# Side-chain substitutions in a nanobody against a dinitrogenase cofactor biosynthesis domain

A binder at this site must cover exposed aromatic, leucine and proline side chains while accommodating the charges and backbone polar groups among them. The target is a dinitrogenase iron-molybdenum cofactor biosynthesis domain-containing protein from a Deltaproteobacteria bacterium, and the binder is a nanobody. All structures and binding changes are computational predictions, not observations.

Target sequence: MGLSPRVSLWHALCSLQGVKVAIPLYRGRVAPRLAFAKEALIATVRGGKVLEKEQIDLSSLSPLEIPRALAEQGVTVLIGGGIEPLLGRMLRAHNIEVIWGIIGEVDDVLSLYLSNGLRVGMGPCPKGRRRWRRPP

Starting nanobody: DVQLQESGGGLVQAGGSLRLSCAASGSISSFLIMGWWRQAPGKEREFVARIYSDGDTSLADSVKGRFTISIDSAENTLALQMNRLKPEDTAVYYCFAFNDQDYWGQGTQVTVSS

Computed backbone of the complex, before any changes:
């Protein structure tokens, strides 16, 4: 049995669980401001592939309710455009990683994220181990 | 400090109309979102309508086709035009605004009699 925290065991554990990624939407595109989001696409991704997609309605929430609603869905990554400072702090308090400054149609954005998902999904949920396994 | 002040509530017969207004102490153009929520006795607050700073709007399904939300920048007011009112619309209506912080008015009572 390997005692090294090698990438294979930790990647298998993270890969089995998947990562829930939220993409807040406005008029069918990544919301330019999180507060404008009318809905969010929640994608469960593993090993560079989408396992599940679902949508949640955000249009009935005040903006300050959005971070908690996403956390209750099990989201751990948010891909958005502009993020209002207080909303960003609330997302971080719920342990949601924020990838901000993103523009585009939801499918294009998700595809781009998945192209980097091999790098993210190759380490256990903590960062850094990707570099030890996968050369640049 | 932002203050929101509602007006225009009252008693109206079913099928009638009311227009709610909300005056803001600061420039209304500084908000990313303004809107209306309502709360009926014994129920939780529910979304009615909102307007975004780009002019787009969103309305609850229960009021689509009957209610219209608008901003008058010259008057610095938010309005809710309520037509074809039903007894189910009876509630306290709250003006709402957001710019990285929530602001709520004190509420105005709307009562629709059958």
């Amino acid at each position: 049995m390997g005692l090294s925290p090698r990438v294979s065991l930790w990647h298998a554990l993270c890969s089995l669980q998947g990562v829930k990624v939220a993409i807040p939407l406005y008029r069918g595109r990544v919301a330019p401001r999180l507060a404008f989001a009318k809905e969010a696409l929640i994608a469960t991704v593993r090993g560079g592939k989408v396992l599940e997609k679902e949508q949640i309605d955000l249009s009935s929430l005040s903006p300050l309710e959005i971070p908690r609603a996403l956390a209750e869905q099990g989201v751990t990554v948010l891909i958005g455009g502009g993020i209002e400072p207080l909303l960003g702090r609330m997302l971080r308090a719920h342990n949601i990683e924020v990838i901000w400054g993103i523009i585009g149609e939801v499918d294009d954005v998700l595809s781009l994220y998945l192209s980097n998902g091999l790098r993210v999904g190759m380490g256990p949920c903590p960062k850094g181990r990707r570099r030890w396994r996968r050369p640049p | 400090d932002v203050q929101l002040q509602e007006s225009g509530g009252g008693l109206v017969q079913a099928g009638g109309s009311l227009r709610l207004s909300c005056a803001a102490s600061g420039s209304i153009s500084s908000f990313l979102i303004m809107g209306w929520w309502r709360q009926a006795p014994g129920k939780e607050r529910e979304f009615v309508a909102r307007i975004y700073s780009d002019g787009d709007t969103s309305l609850a399904d229960s009021v689509k086709g009957r209610f219209t939300i608008s901003i008058d920048s010259a008057e610095n007011t938010l309005a809710l035009q309520m037509n074809r009112l039903k007894p189910e619309d009876t509630a306290v209506y709250y003006c709402f605004a957001f710019n990285d912080q929530d602001y709520w008015g004190q509420g105005t009572q709307v009562t629709v009699s059958s």

Numbering is sequential along each chain. Substitutions are always in the nanobody, and each candidate is compared with the parent, the best design so far.

## Leu32Glu and Asp102Glu

In CDR1, Leu32 rests against target Arg33, Phe36 and Glu84; in CDR3, Asp102 touches target Leu64. With both changed to glutamate, predicted binding is greatly improved, and this candidate becomes the parent.

Glu32 keeps its packing and forms a salt bridge with Arg33, although it approaches the like-charged Glu84. Glu102 adds hydrogen bonds to target Ser62 and the Leu64 backbone, plausibly because it reaches one methylene farther. Either substitution could drive the gain.

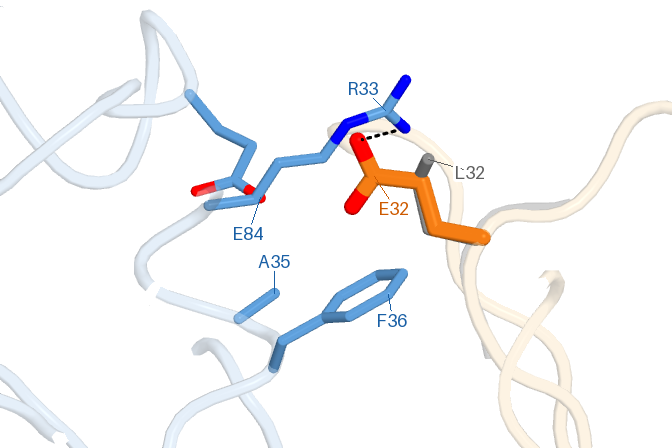
Leu32Glu beside target Arg33, Phe36 and Glu84, with the old side chain gray, the new one orange and target residues blue. The close-ups each come from a single predicted structure, whose polar contacts are dashed; some don't hold up in repeat predictions, and the text doesn't count them.

## Phe31Leu, Asp100Glu and Glu102Asp

Phe31 has no stable target contact. Asp100 in CDR3 packs against target Pro85 and Leu86 and hydrogen-bonds to the Leu86 backbone, while Glu102 engages target Ser62 and Leu64. The candidate scores far below the parent.

Leu31 also lacks steady contact, Glu100 only grazes Leu86, and Asp102 keeps Ser62 but loses the Leu64 backbone bond. Charge is conserved, so side-chain length probably matters.

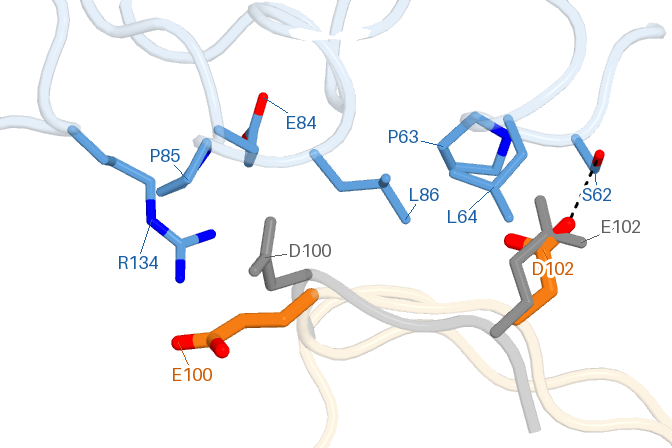
Glu102Asp and Asp100Glu with target Ser62, Leu64, Pro85 and Leu86.

## Tyr52Leu and Asp54Asn

In CDR2, Tyr52 lies against target Tyr26, Phe36 and Lys38, and Asp54 packs against and hydrogen-bonds to Tyr26. The calculation strongly disfavors this pair.

No reliable complex emerges. A ring and a charge are removed together, but contacts cannot explain the result.

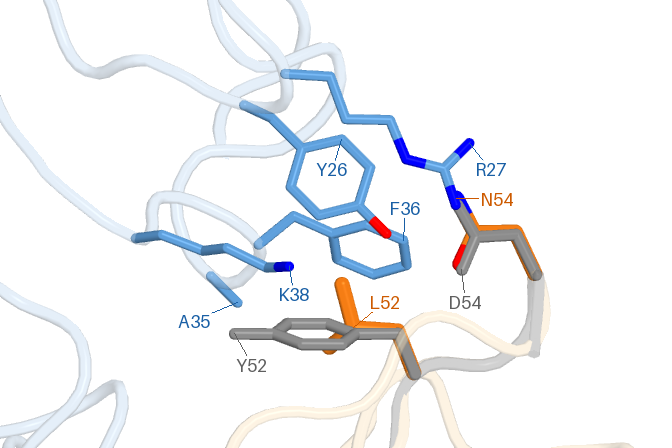
Tyr52Leu and Asp54Asn overlaid on the parent's pose, near target Tyr26, Phe36 and Lys38.

## Arg50Lys, Tyr52Leu and Phe96Leu

Arg50 in CDR2 hydrogen-bonds to the backbone of target Ser59 and Leu61. Tyr52 covers target Tyr26, Phe36 and Lys38, and Phe96 in CDR3 meets Ser62 and Pro63. This candidate is predicted to bind more tightly and is carried forward.

Lys50 retains the Ser59 bond and packs there, Leu52 keeps Tyr26 and Phe36, and Leu96 keeps Pro63. Nanobody Asp56 gains packing with Tyr26. Smaller side chains may let the surfaces settle together; Tyr52Leu is evidently tolerated in this combination.

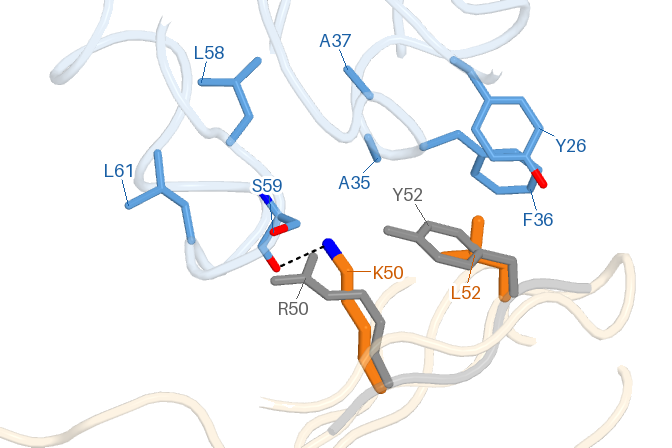
Arg50Lys and Tyr52Leu with target Tyr26, Phe36, Ser59 and Leu61.

## Leu52Phe, Ser53Leu and Asp54Ser

Leu52 contacts target Tyr26 and Phe36, Ser53 brushes Phe36, and Asp54 hydrogen-bonds to Tyr26. Predicted binding is reduced.

Phe52 meets Phe36 and target Lys38, while Leu53 and Ser54 find no steady partner. Positions 52, 54 and 56 all lose contact with Tyr26, a likely cause.

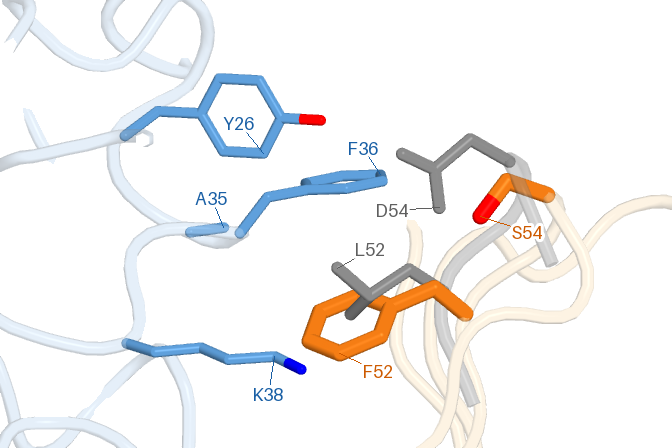
Leu52Phe and Asp54Ser near target Tyr26, Phe36 and Lys38.

## Glu32Leu, Asp54Asn and Phe98Tyr

Glu32 pairs with target Arg33 and touches Phe36 and Glu84, and Asp54 bonds to target Tyr26. Phe98 in CDR3 sits among target Ala35, Pro63, Glu84 and Leu87. The candidate scores above the parent and replaces it.

Leu32 packs against Arg33 and Phe36, giving up both the salt bridge and the possible repulsion from Glu84. Asn54 preserves the Tyr26 hydrogen bond, and nanobody Asp56 gains one. Tyr98 keeps its neighbors except Leu87, while Leu96 loosens from Pro63. Less negative charge near Glu84 may help, but no substitution is isolated.

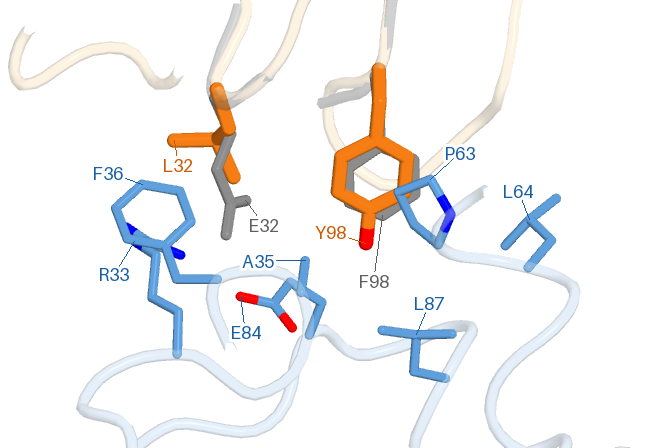
Phe98Tyr and Glu32Leu with target Arg33, Ala35, Phe36, Pro63 and Glu84.

## Leu52Trp and Asp100Phe

Leu52 rests on target Tyr26 and Phe36; Asp100 holds target Pro85 and Leu86. With aromatics at both positions, predicted binding is sharply reduced.

Trp52 trades Tyr26 for target Lys38 and Ser59. Phe100 touches only Glu84, and its ring cannot replace the hydrogen bond to the Leu86 backbone. New contacts elsewhere apparently do not compensate.

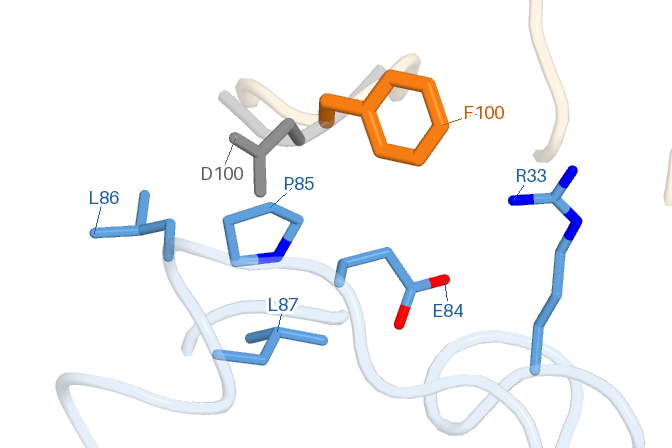
Asp100Phe beside target Glu84, Pro85 and Leu86.

## Leu52Ala and Glu102Asp

Leu52 spans target Tyr26 and Phe36, and Glu102 bonds to target Ser62 and the Leu64 backbone. This candidate is predicted to bind much more weakly.

Ala52 reaches only Phe36, nanobody Asn54 loses its Tyr26 bond, and Asp102 again misses the Leu64 backbone. Both replacements may simply be too short.

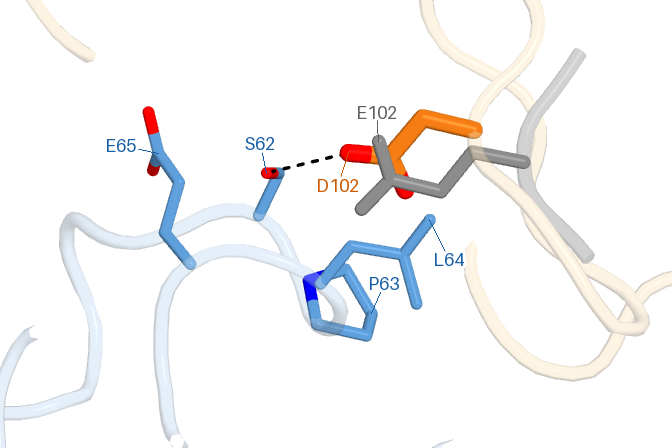
Glu102Asp beside target Ser62 and Leu64.

## Leu32Ile, Tyr98Asn and Asp100Pro

Leu32 touches target Arg33 and Phe36, Tyr98 touches Ala35, Pro63 and Glu84, and Asp100 engages Pro85 and Leu86. The combination is heavily disfavored by the calculation.

Its placement is uncertain. Asparagine offers little nonpolar surface, and proline removes a hydrogen-bonding side chain while constraining CDR3; either might contribute.

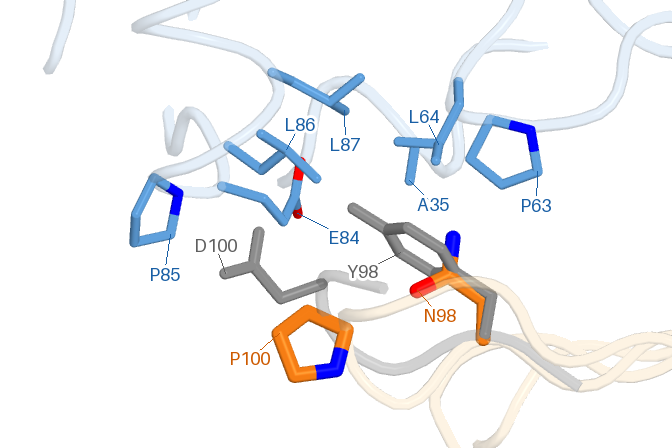
Asp100Pro and Tyr98Asn overlaid on the parent's pose, near target Pro63, Pro85 and Leu86.

## Leu52Ile, Asn54Ser and Tyr98Glu

Leu52 and Asn54 both contact target Tyr26, while Tyr98 lies against target Ala35, Pro63 and Glu84. The result scores well below the parent.

No dependable pose is found. Glu98 would put a negative charge beside Glu84, and the CDR2 substitutions may disturb contact with Tyr26.

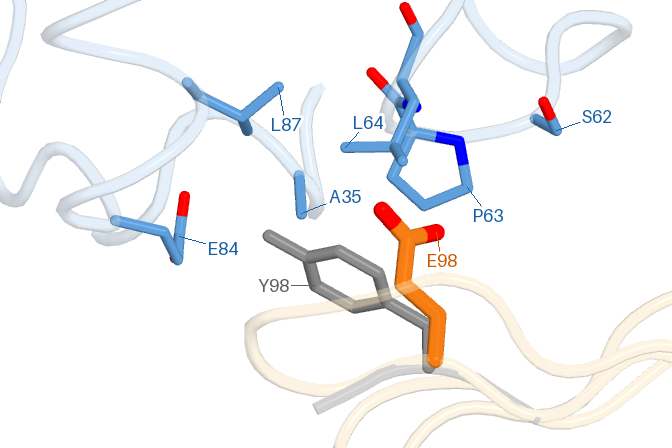
Tyr98Glu overlaid on the parent's pose, near target Ala35, Pro63 and Glu84.

## Ile33Leu, Tyr98Met and Glu102Ser

Ile33 in CDR1 packs against target Ala35 and Phe36, Tyr98 shares Ala35, and Glu102 bonds to target Ser62 and Leu64. Predicted binding is greatly reduced.

The model cannot place this candidate with confidence. Methionine lacks the flat ring, and serine probably lacks glutamate's reach.

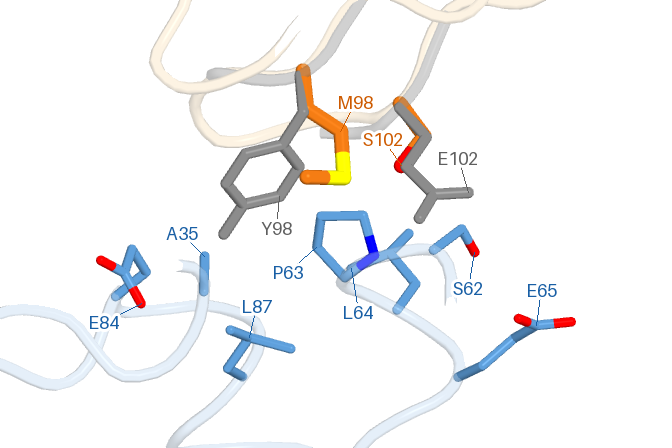
Tyr98Met and Glu102Ser overlaid on the parent's pose, near target Ala35, Ser62, Pro63 and Leu64.

## Ser53Gly, Leu96Trp and Tyr98Arg

Ser53 grazes target Phe36, Leu96 lightly touches target Ser62 and Pro63, and Tyr98 packs against Ala35, Pro63 and Glu84. The calculation strongly disfavors this set.

The binding mode is unresolved. Arginine could in principle pair with Glu84, but may suit Ala35 and Pro63 poorly, and Trp96 may crowd the interface.

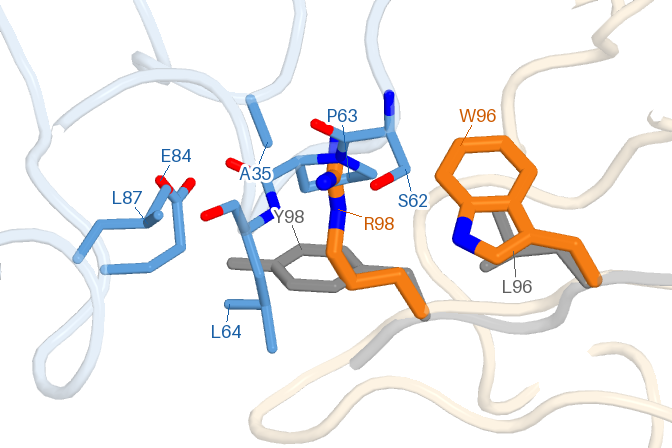
Tyr98Arg and Leu96Trp overlaid on the parent's pose, near target Ser62, Pro63 and Glu84.

## Lys50Glu, Leu52Trp and Ser53Ala

Lys50 bonds to the backbone of target Ser59, Leu52 covers target Tyr26 and Phe36, and Ser53 skims Phe36. Far weaker binding is predicted.

No trustworthy complex results. Glutamate cannot donate a hydrogen bond as lysine does, and tryptophan may be too bulky.

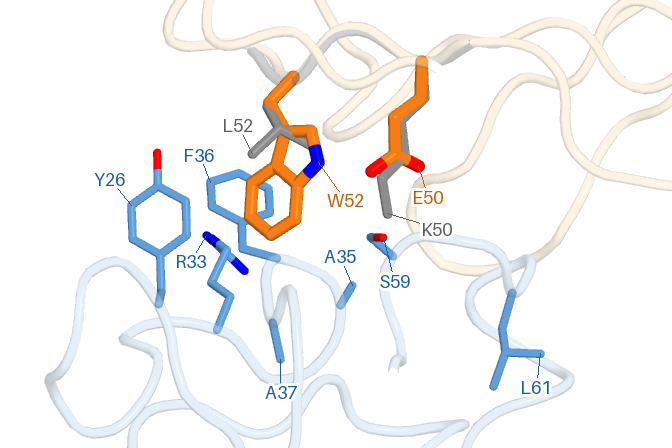
Leu52Trp and Lys50Glu overlaid on the parent's pose, near target Tyr26, Phe36 and Ser59.

## Asn54Asp, Tyr98Phe and Glu102Asp

Asn54 bonds to target Tyr26, Tyr98 meets target Ala35, Pro63 and Glu84, and Glu102 bonds to Ser62 and Leu64. Restoring the starting residues gives a candidate that scores far below the parent.

Asp54 keeps its bond and Phe98 regains target Leu87, but Asp102 only packs against Leu64. Its lost hydrogen bonds are the likeliest explanation, although Glu102Asp is never tested alone.

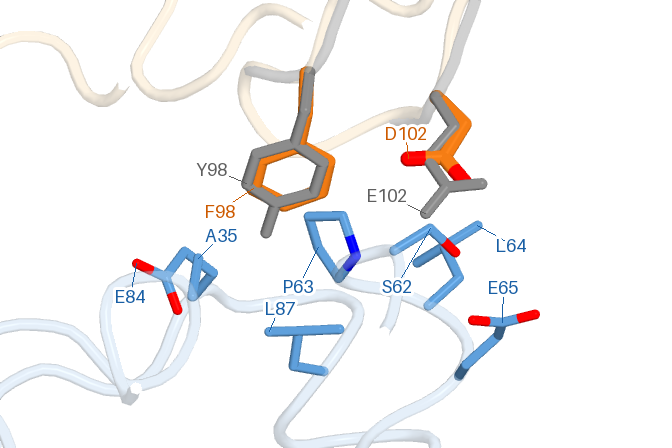
Tyr98Phe and Glu102Asp with target Ser62, Pro63, Leu64 and Leu87.

## Ser58Trp and Glu102Met

Ser58 in CDR2 makes marginal contact with target Lys38, and Glu102 bonds to target Ser62 and the Leu64 backbone. Predicted binding is severely reduced.

The pose is indeterminate. Methionine has glutamate's reach without its carboxylate, suggesting that length alone is insufficient, though Trp58 could also be responsible.

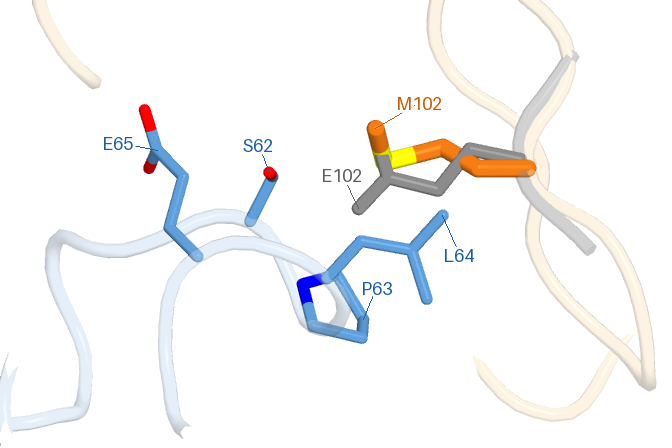
Glu102Met overlaid on the parent's pose, beside target Ser62 and Leu64.

## Leu32Val, Tyr98Ile and Glu102Met

Leu32 contacts target Arg33 and Phe36, Tyr98 contacts Ala35, Pro63 and Glu84, and Glu102 engages Ser62 and Leu64. This candidate is predicted to bind far more weakly.

No reliable placement is obtained. Losing both the ring at 98 and the carboxylate at 102 may be the cause.

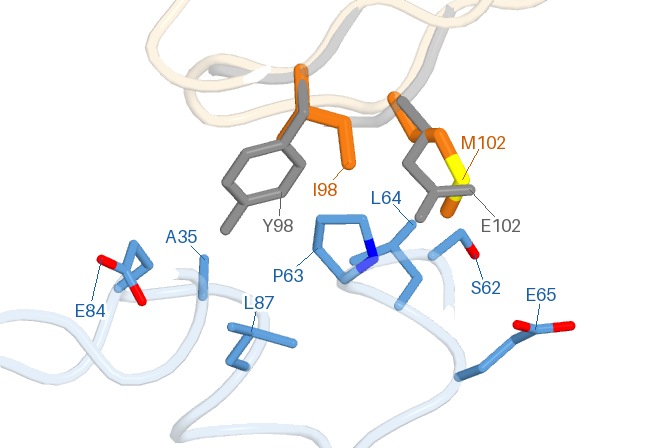
Tyr98Ile and Glu102Met overlaid on the parent's pose, near target Ala35, Ser62, Pro63 and Leu64.

## Final design and site preferences

The best design carries Arg50Lys, Tyr52Leu, Asp54Asn, Phe96Leu, Phe98Tyr and Asp102Glu, with position 32 back at leucine. It scores far above the starting nanobody, and its modelled interface is confident.

Final nanobody: DVQLQESGGGLVQAGGSLRLSCAASGSISSFLIMGWWRQAPGKEREFVAKILSNGDTSLADSVKGRFTISIDSAENTLALQMNRLKPEDTAVYYCLAYNDQEYWGQGTQVTVSS

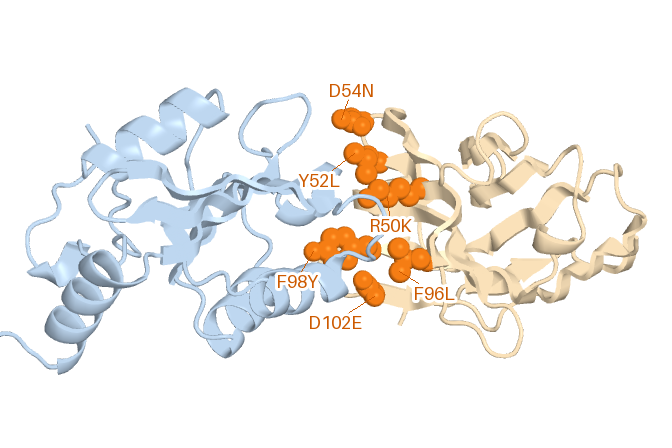
The final complex, with the target pale blue, the nanobody pale orange and side chains that differ from the start as orange spheres.

Because substitutions come in groups, preferences at single positions are inferences. In CDR3, the predictions favor glutamate at 102 for target Ser62 and the Leu64 backbone, aspartate at 100 for the Leu86 backbone, and an aromatic ring at 98 against Ala35, Pro63 and Glu84.

Around target Phe36, they favor medium-sized aliphatic residues: Leu32, Ile33 and Leu52, although Glu32 is also accommodated. In CDR2, they favor asparagine or aspartate at 54 for target Tyr26 and a donor such as Lys50 for the Ser59 backbone. Nanobody Asp56 and Arg45, neither of them varied, supply salt bridges to target Arg27 and Lys38 and to target Glu65, respectively.

The calculations argue against shortening Glu102 or removing its carboxylate, replacing Asp100, removing the ring at 98, and placing alanine or tryptophan at 52, where contact with target Tyr26 appears worth preserving.